Interviewer: The target is a bacterial DUF892 family protein: MELQDHLHATLKGMMEAINTGATESLVAQIKKIDEIGEALGTEAPPMLRHYLEKRSYAKALDFLEGRDETAAPNC

The starting nanobody is: QLQLVESGGGLVQAGGSMRLSCAASGSISGYLMGWHRQAPGKQRELVAAIFFDITRYDDSVKGRFTISRDNTKNTVYLQMNSLKVEDTAVYYCARQASVGTGPDYWGQGTQVTVSS

Predicted structure:
Amino acid sequence: MELQDHLHATLKGMMEAINTGATESLVAQIKKIDEIGEALGTEAPPMLRHYLEKRSYAKALDFLEGRDETAAPNC
Amino acid sequence: QLQLVESGGGLVQAGGSMRLSCAASGSISGYLMGWHRQAPGKQRELVAAIFFDITRYDDSVKGRFTISRDNTKNTVYLQMNSLKVEDTAVYYCARQASVGTGPDYWGQGTQVTVSS
């Protein structure tokens, strides 16, 4: 499984856990996201890396799904 | 033992705005935090939740309420706009348990009263 695909799946799982209240695995999910982010390093797209470093997980998911590019912070 | 103290409640006219604050006595970083409310004769219900930059809202408040947090101040906020009489309730701050189900800490609540 490609690292970016694994990151995407983990972020989706975390969003679903929060939406359904099944939140017992959130700490493990955050740890996995951080490990994948470190493994991607500078090979990750710059904006994705920025989002992970800032713990902007909803924005990271939006980036991976190609959503809300117009909702990104305006310069 | 964590303590959560809500503030900012009071009386407001319909259509008005109000911001609630929840000050925590310890770190809330990395926890799912939420605002719940209980109207007279009703069950307590989730209004909004936040985990890092992930937010969730009850359908009845989407577009009107915004949850946010400041981890350096151990504080969670609820900005309430376009208030309606049906938003009248006691509002509680809560922290979700890191393992298990449901919140493990609750504040004492702050009354929000919306008059027509």

Designer: Every structure and every shift in binding here is a computed prediction, with no measurement to confirm it.

Interviewer: Numbering each chain sequentially, what does the binder mutation Ile54 to Met do?

Designer: Ile54, in CDR2, rests against the target's Met15, Ile18 and Ala58. Predicted affinity rises, and this variant becomes the reference. Met54 keeps those contacts and adds Met14 and Tyr57, probably because its longer, flexible side chain reaches further across this hydrophobic, helical surface.

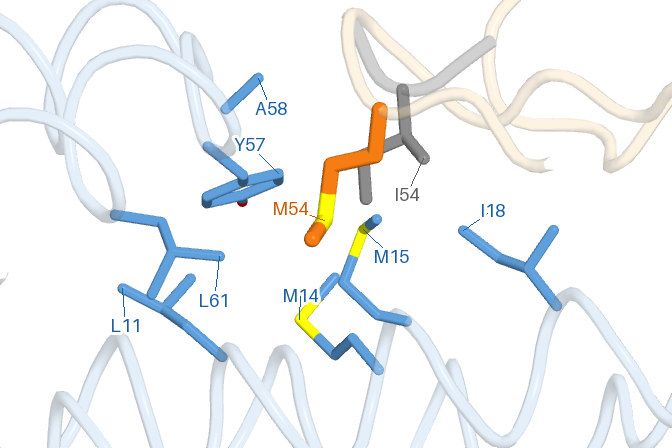
Ile54 to Met near target Met14, Met15 and Tyr57, with the old side chain gray, the new one orange and target residues blue. The close-ups each come from a single predicted structure, whose polar contacts are dashed; the text follows the consensus of the predictions, so the two can differ.

Interviewer: What about Ala97 to His with Thr101 to Asn?

Designer: Both lie in CDR3. Ala97 makes a backbone hydrogen bond to target Thr23, while Thr101 has no lasting contact. The ranking is about level, so the reference stays. His97 has no stable partner and Asn101 only grazes target Glu24, suggesting that the lost bond is dispensable here.

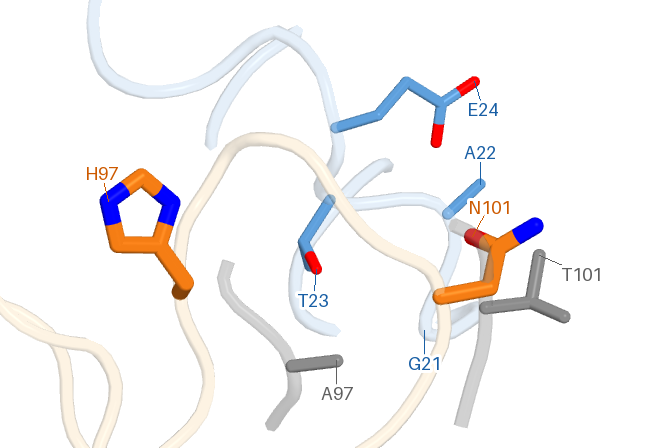
Ala97 to His and Thr101 to Asn, with target Thr23 and Glu24.

Interviewer: And Asp53 to Ile with Met54 to His?

Designer: Asp53 sits against target Ser56, Tyr57 and Ala58 and hydrogen-bonds to the backbone of Tyr57, Ala58 and Lys59. Met54 covers the hydrophobic patch beside it. This variant is far less likely to bind, by the model, and cannot be placed reliably. Isoleucine's side chain cannot accept hydrogen bonds, and histidine is more polar than methionine, so either could be responsible.

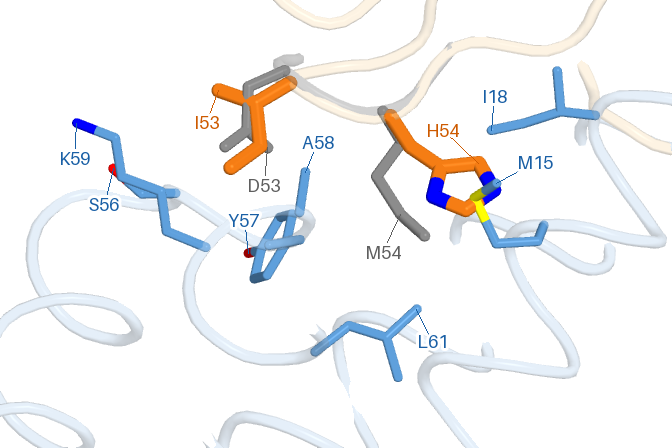
Asp53 to Ile and Met54 to His, overlaid on the reference pose near target Ile18, Tyr57 and Ala58.

Interviewer: How does Met54 to Phe with Thr55 to Tyr fare?

Designer: Met54 touches target Met14, Met15, Ile18, Tyr57 and Ala58, whereas Thr55 just brushes Met15. Predicted affinity is essentially unchanged, and neither mutation is kept. Phe54 meets the same residues, and Tyr55 skims Asn19. The patch appears to accept another large hydrophobic side chain.

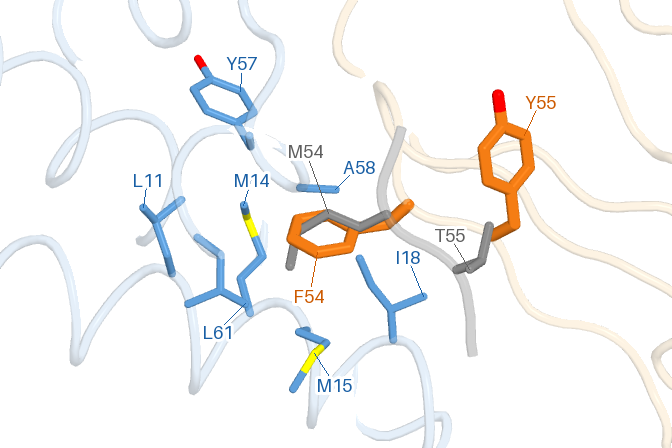
Met54 to Phe and Thr55 to Tyr, with target Met14, Met15 and Ile18.

Interviewer: What happens with Ser98 to Arg and Val99 to Thr?

Designer: Ser98 lightly touches target Thr23 and Glu24, and Val99 grazes Glu24. The variant ranks higher and becomes the reference. Arg98 lies against target Val27, Thr99 has no steady partner, and binder Arg56 gains a hydrogen bond to the backbone of target Ile18. Arginine's long aliphatic stem may suit Val27, though this pair alone cannot assign the credit.

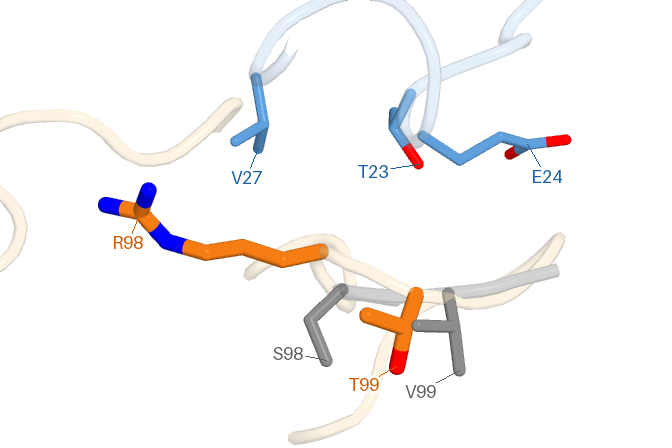
Ser98 to Arg and Val99 to Thr, with target Thr23, Glu24 and Val27.

Interviewer: And Asp53 to Ile with Arg56 to Thr?

Designer: Asp53 bonds to the target backbone from Tyr57 to Lys59, while Arg56 lies along target Ile18 and Asn19 and bonds to their backbone. Predicted affinity falls sharply, and no dependable pose emerges. Both sets of hydrogen bonds are probably lost, but their costs cannot be separated.

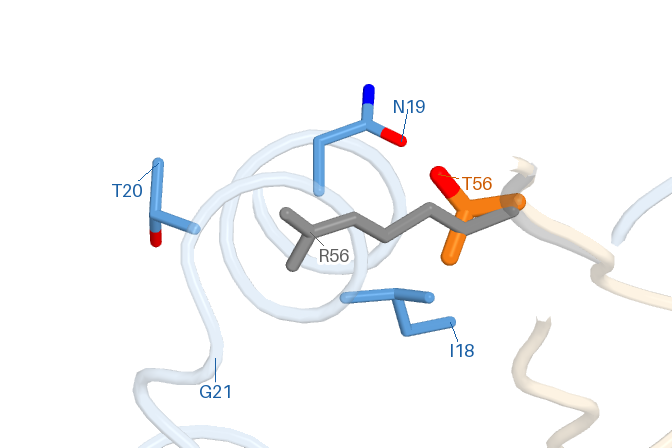
Arg56 to Thr, overlaid on the reference pose near target Ile18 and Asn19.

Interviewer: What about Asp53 to Glu with Gln96 to Ser?

Designer: Asp53 makes those same backbone bonds, and Gln96 rests on target Thr23. The variant ranks far lower, with its placement uncertain. Glutamate keeps the charge but may be too long for the hydrogen-bond geometry. Shortening residue 96 could also contribute.

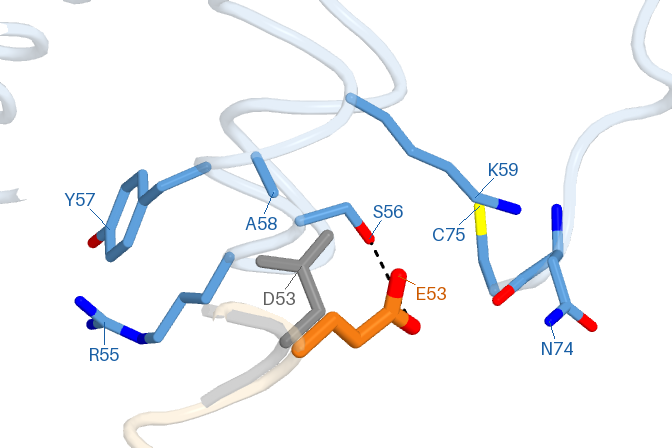
Asp53 to Glu, with target Ser56, Tyr57, Ala58 and Lys59.

Interviewer: How about Leu32 to Val with Ala97 to Leu?

Designer: Leu32, in CDR1, leans on target Thr23, which Ala97 only brushes in this reference. Predicted affinity falls. Val32 hardly reaches target Ile18 and Leu26, Leu97 finds no stable contact, and binder Arg56 loses its bond to Ile18. The shorter valine may loosen the packing, although Leu97 could share the blame.

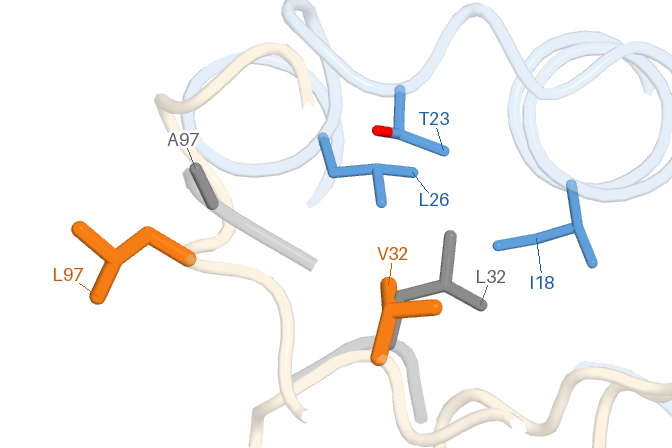
Leu32 to Val and Ala97 to Leu, with target Ile18, Thr23 and Leu26.

Interviewer: What do Arg56 to Lys and Gln96 to Glu do?

Designer: Arg56 bonds to the backbone of target Ile18 and Asn19, and Gln96 contacts Thr23. By the model, this variant is more likely to bind, and it becomes the reference. Lys56 still lies against Ile18 and Asn19 but bonds only to Asn19, while Glu96 just grazes Thr23. These contacts do not explain the gain.

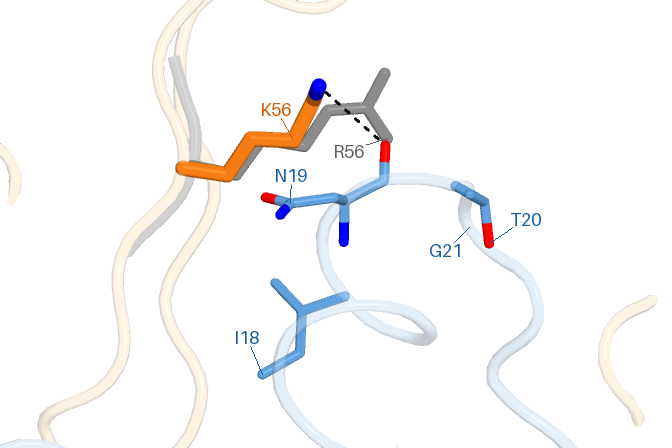
Arg56 to Lys, with target Ile18 and Asn19.

Interviewer: And Asp53 to Thr alone?

Designer: Asp53 still grips the target backbone from Tyr57 to Lys59. Predicted affinity falls steeply, leaving no trustworthy pose. This time the loss belongs to position 53 alone. A carboxylate can accept hydrogen bonds from consecutive backbone NH groups at the start of a helix, which threonine's neutral hydroxyl probably cannot match.

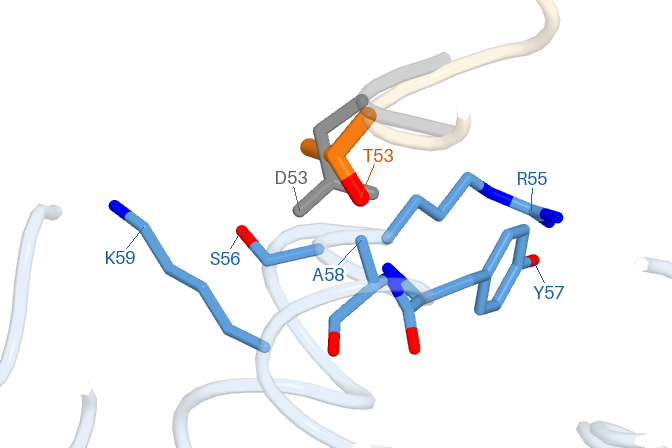
Asp53 to Thr, overlaid on the reference pose near target Tyr57, Ala58 and Lys59.

Interviewer: What about Gly100 to Lys?

Designer: Gly100 makes glancing contact with target Thr23 and Glu24. The variant ranks lower. Lys100 merely brushes Thr23 and forms no salt bridge with Glu24. Glycine may allow a loop shape that larger residues disfavor.

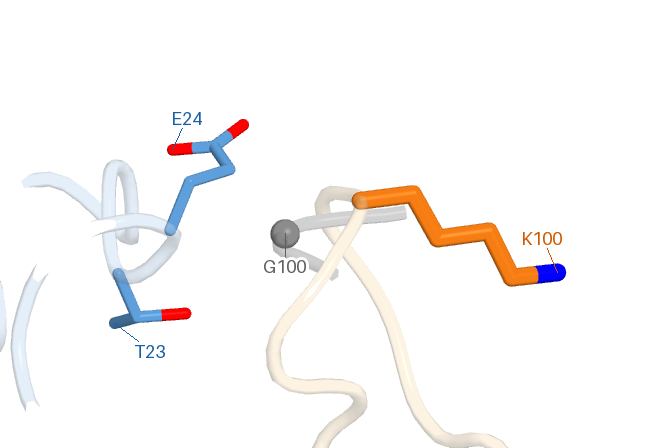
Gly100 to Lys, with target Thr23 and Glu24.

Interviewer: How does Met54 to Ile with Lys56 to Leu fare?

Designer: Met54 now reaches target Leu11 as well as its earlier partners, and Lys56 lies along Ile18 and Asn19, bonding to the latter's backbone. The model finds this variant much less likely to bind and cannot settle its position. Isoleucine already ranks below methionine at 54, and leucine's side chain cannot donate a hydrogen bond, so both plausibly contribute.

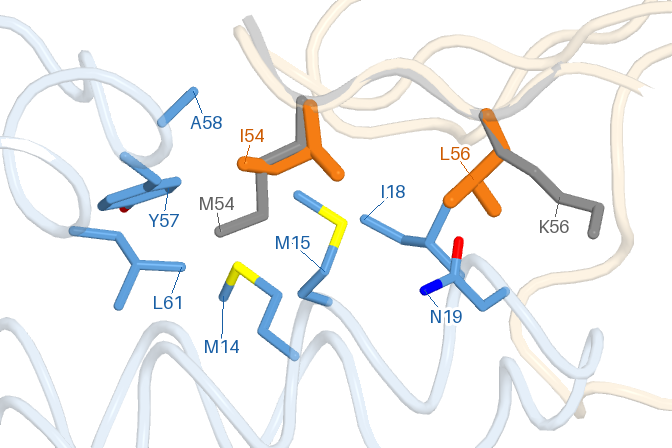
Met54 to Ile and Lys56 to Leu, overlaid on the reference pose near target Met15, Ile18 and Asn19.

Interviewer: And Thr99 to Pro?

Designer: Thr99 only skims target Glu24. Predicted affinity falls. Pro99 presses against target Thr23 and Leu26, and binder Gly100 gains a backbone hydrogen bond to Thr23. However, the binder's Leu32, Phe51 and Met54 lose contact with target Ile18, Met14 and Ala58, respectively. The stiffer loop seems to gain local contacts by shifting the binder off its main hydrophobic patch.

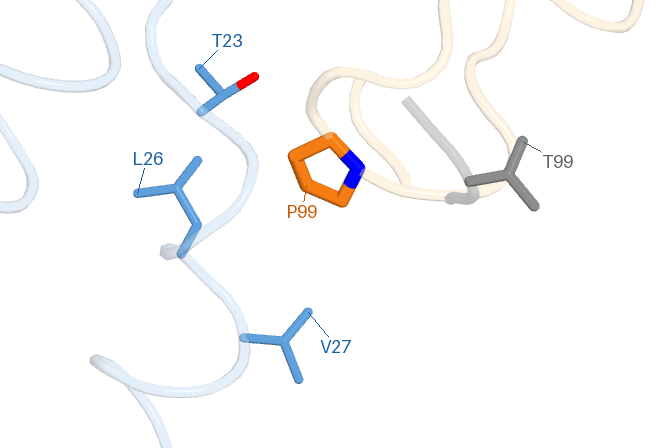
Thr99 to Pro near target Thr23 and Leu26, with the reference binder overlaid on the new pose.

Interviewer: What does Phe52 to Leu do?

Designer: Phe52, in CDR2, nestles against target Ile30, Arg55 and Tyr57. The variant ranks far lower. Leu52 retains Arg55 and Tyr57 but loses Ile30. Being hydrophobic is apparently not enough here, and the ring's reach and flat face probably matter.

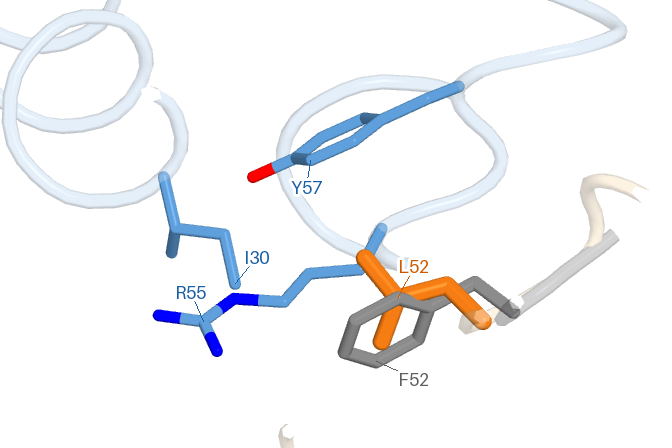
Phe52 to Leu, with target Ile30, Arg55 and Tyr57.

Interviewer: How about Glu96 to Arg?

Designer: Glu96 has only slight contact with target Thr23. With arginine, the design is less likely to bind, by the model. Arg96 actually sits more firmly against Thr23, so the contacts do not account for the loss. The reversed charge or extra bulk may be unfavorable.

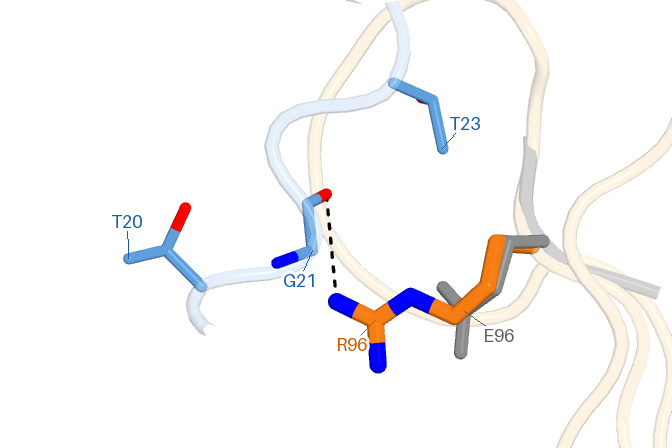
Glu96 to Arg, with target Thr20, Gly21 and Thr23.

Interviewer: And Thr99 to Tyr with Gly100 to Tyr?

Designer: Both original residues graze target Glu24, and Gly100 also brushes Thr23. There is a large fall in predicted affinity. Neither tyrosine finds a lasting partner. Two bulky rings, one replacing a flexible glycine, may distort CDR3.

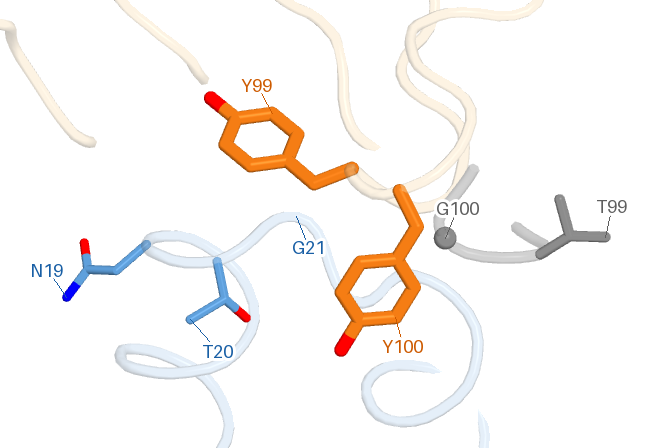
Thr99 to Tyr and Gly100 to Tyr near target Asn19, Thr20 and Gly21, with the reference binder overlaid on the new pose.

Interviewer: What happens with Arg98 to Ser?

Designer: Arg98 rests on target Val27. Restoring serine ranks lower. Ser98 only skims target Thr23 and Glu24, and binder Ala97 loses the backbone bond it makes to Thr23 in this reference. Since Thr99 stays, this isolates a contribution from Arg98, which may steady the loop by leaning on Val27.

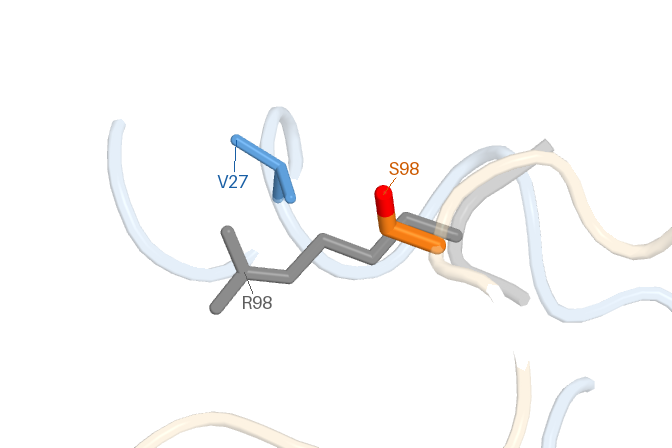
Arg98 to Ser, with target Val27.

Interviewer: What about Thr55 to Phe?

Designer: Thr55 lightly touches target Met15. Predicted affinity falls. Phe55 scarcely reaches target Asn19, and binder Ala97 loses its bond to Thr23. The ring seems to add little packing, but the cause of the loss is unclear, given that tyrosine here is tolerated alongside Phe54.

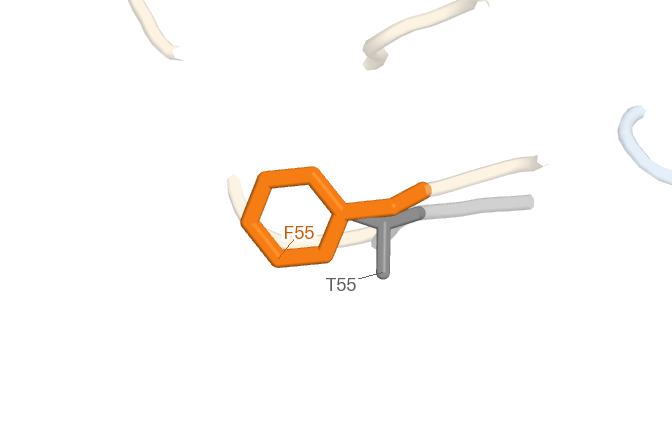
Thr55 to Phe, with no target residue near enough to be drawn.

Interviewer: Which design ranks highest overall?

Designer: The one carrying Ile54 to Met, Arg56 to Lys, Gln96 to Glu, Ser98 to Arg and Val99 to Thr. Its predicted affinity is far above the starting design's, and its interface is modelled with confidence.

Its sequence is: QLQLVESGGGLVQAGGSMRLSCAASGSISGYLMGWHRQAPGKQRELVAAIFFDMTKYDDSVKGRFTISRDNTKNTVYLQMNSLKVEDTAVYYCAREARTGTGPDYWGQGTQVTVSS

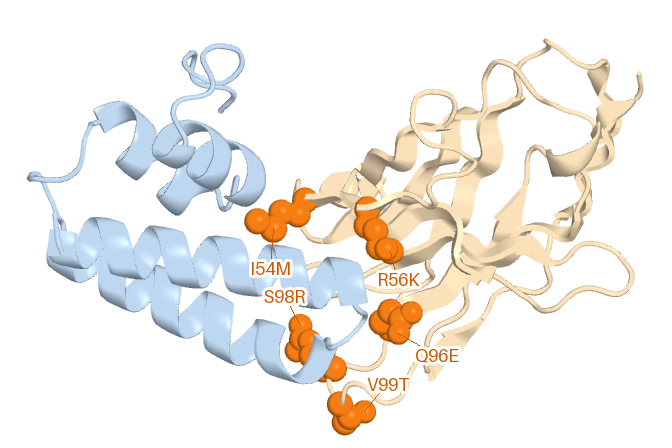
The whole final complex, with the target pale blue, the binder pale orange and side chains that differ from the start as orange spheres.

Interviewer: So what does this target want from a binder?

Designer: The predictions favor an interface carried by CDR2. Asp53 supplies a short carboxylate for the target backbone from Tyr57 to Lys59, and every variant replacing it ranks far lower. Large hydrophobic side chains surround it. Phe52 reaches target Ile30, and Met54 spreads over the patch around Met14, Met15 and Ile18, where phenylalanine may also serve. Phe51 covers target Met14, Ile18, Leu26 and Ile30, though no variant tests it.

Around that core, they favor a long hydrogen-bond donor at binder position 56 for the backbone of target Asn19, and Arg98 against target Val27. Lys56 with Glu96 ranks above Arg56 with Gln96. Leu32 seems worth keeping, although that evidence comes from a paired mutation.

They argue against shrinking Phe52, placing phenylalanine at 55 or arginine at 96, and stiffening or enlarging CDR3 at 99 and 100. Extra contacts at the edge appear to be a poor trade when they disturb the hydrophobic core of the interface.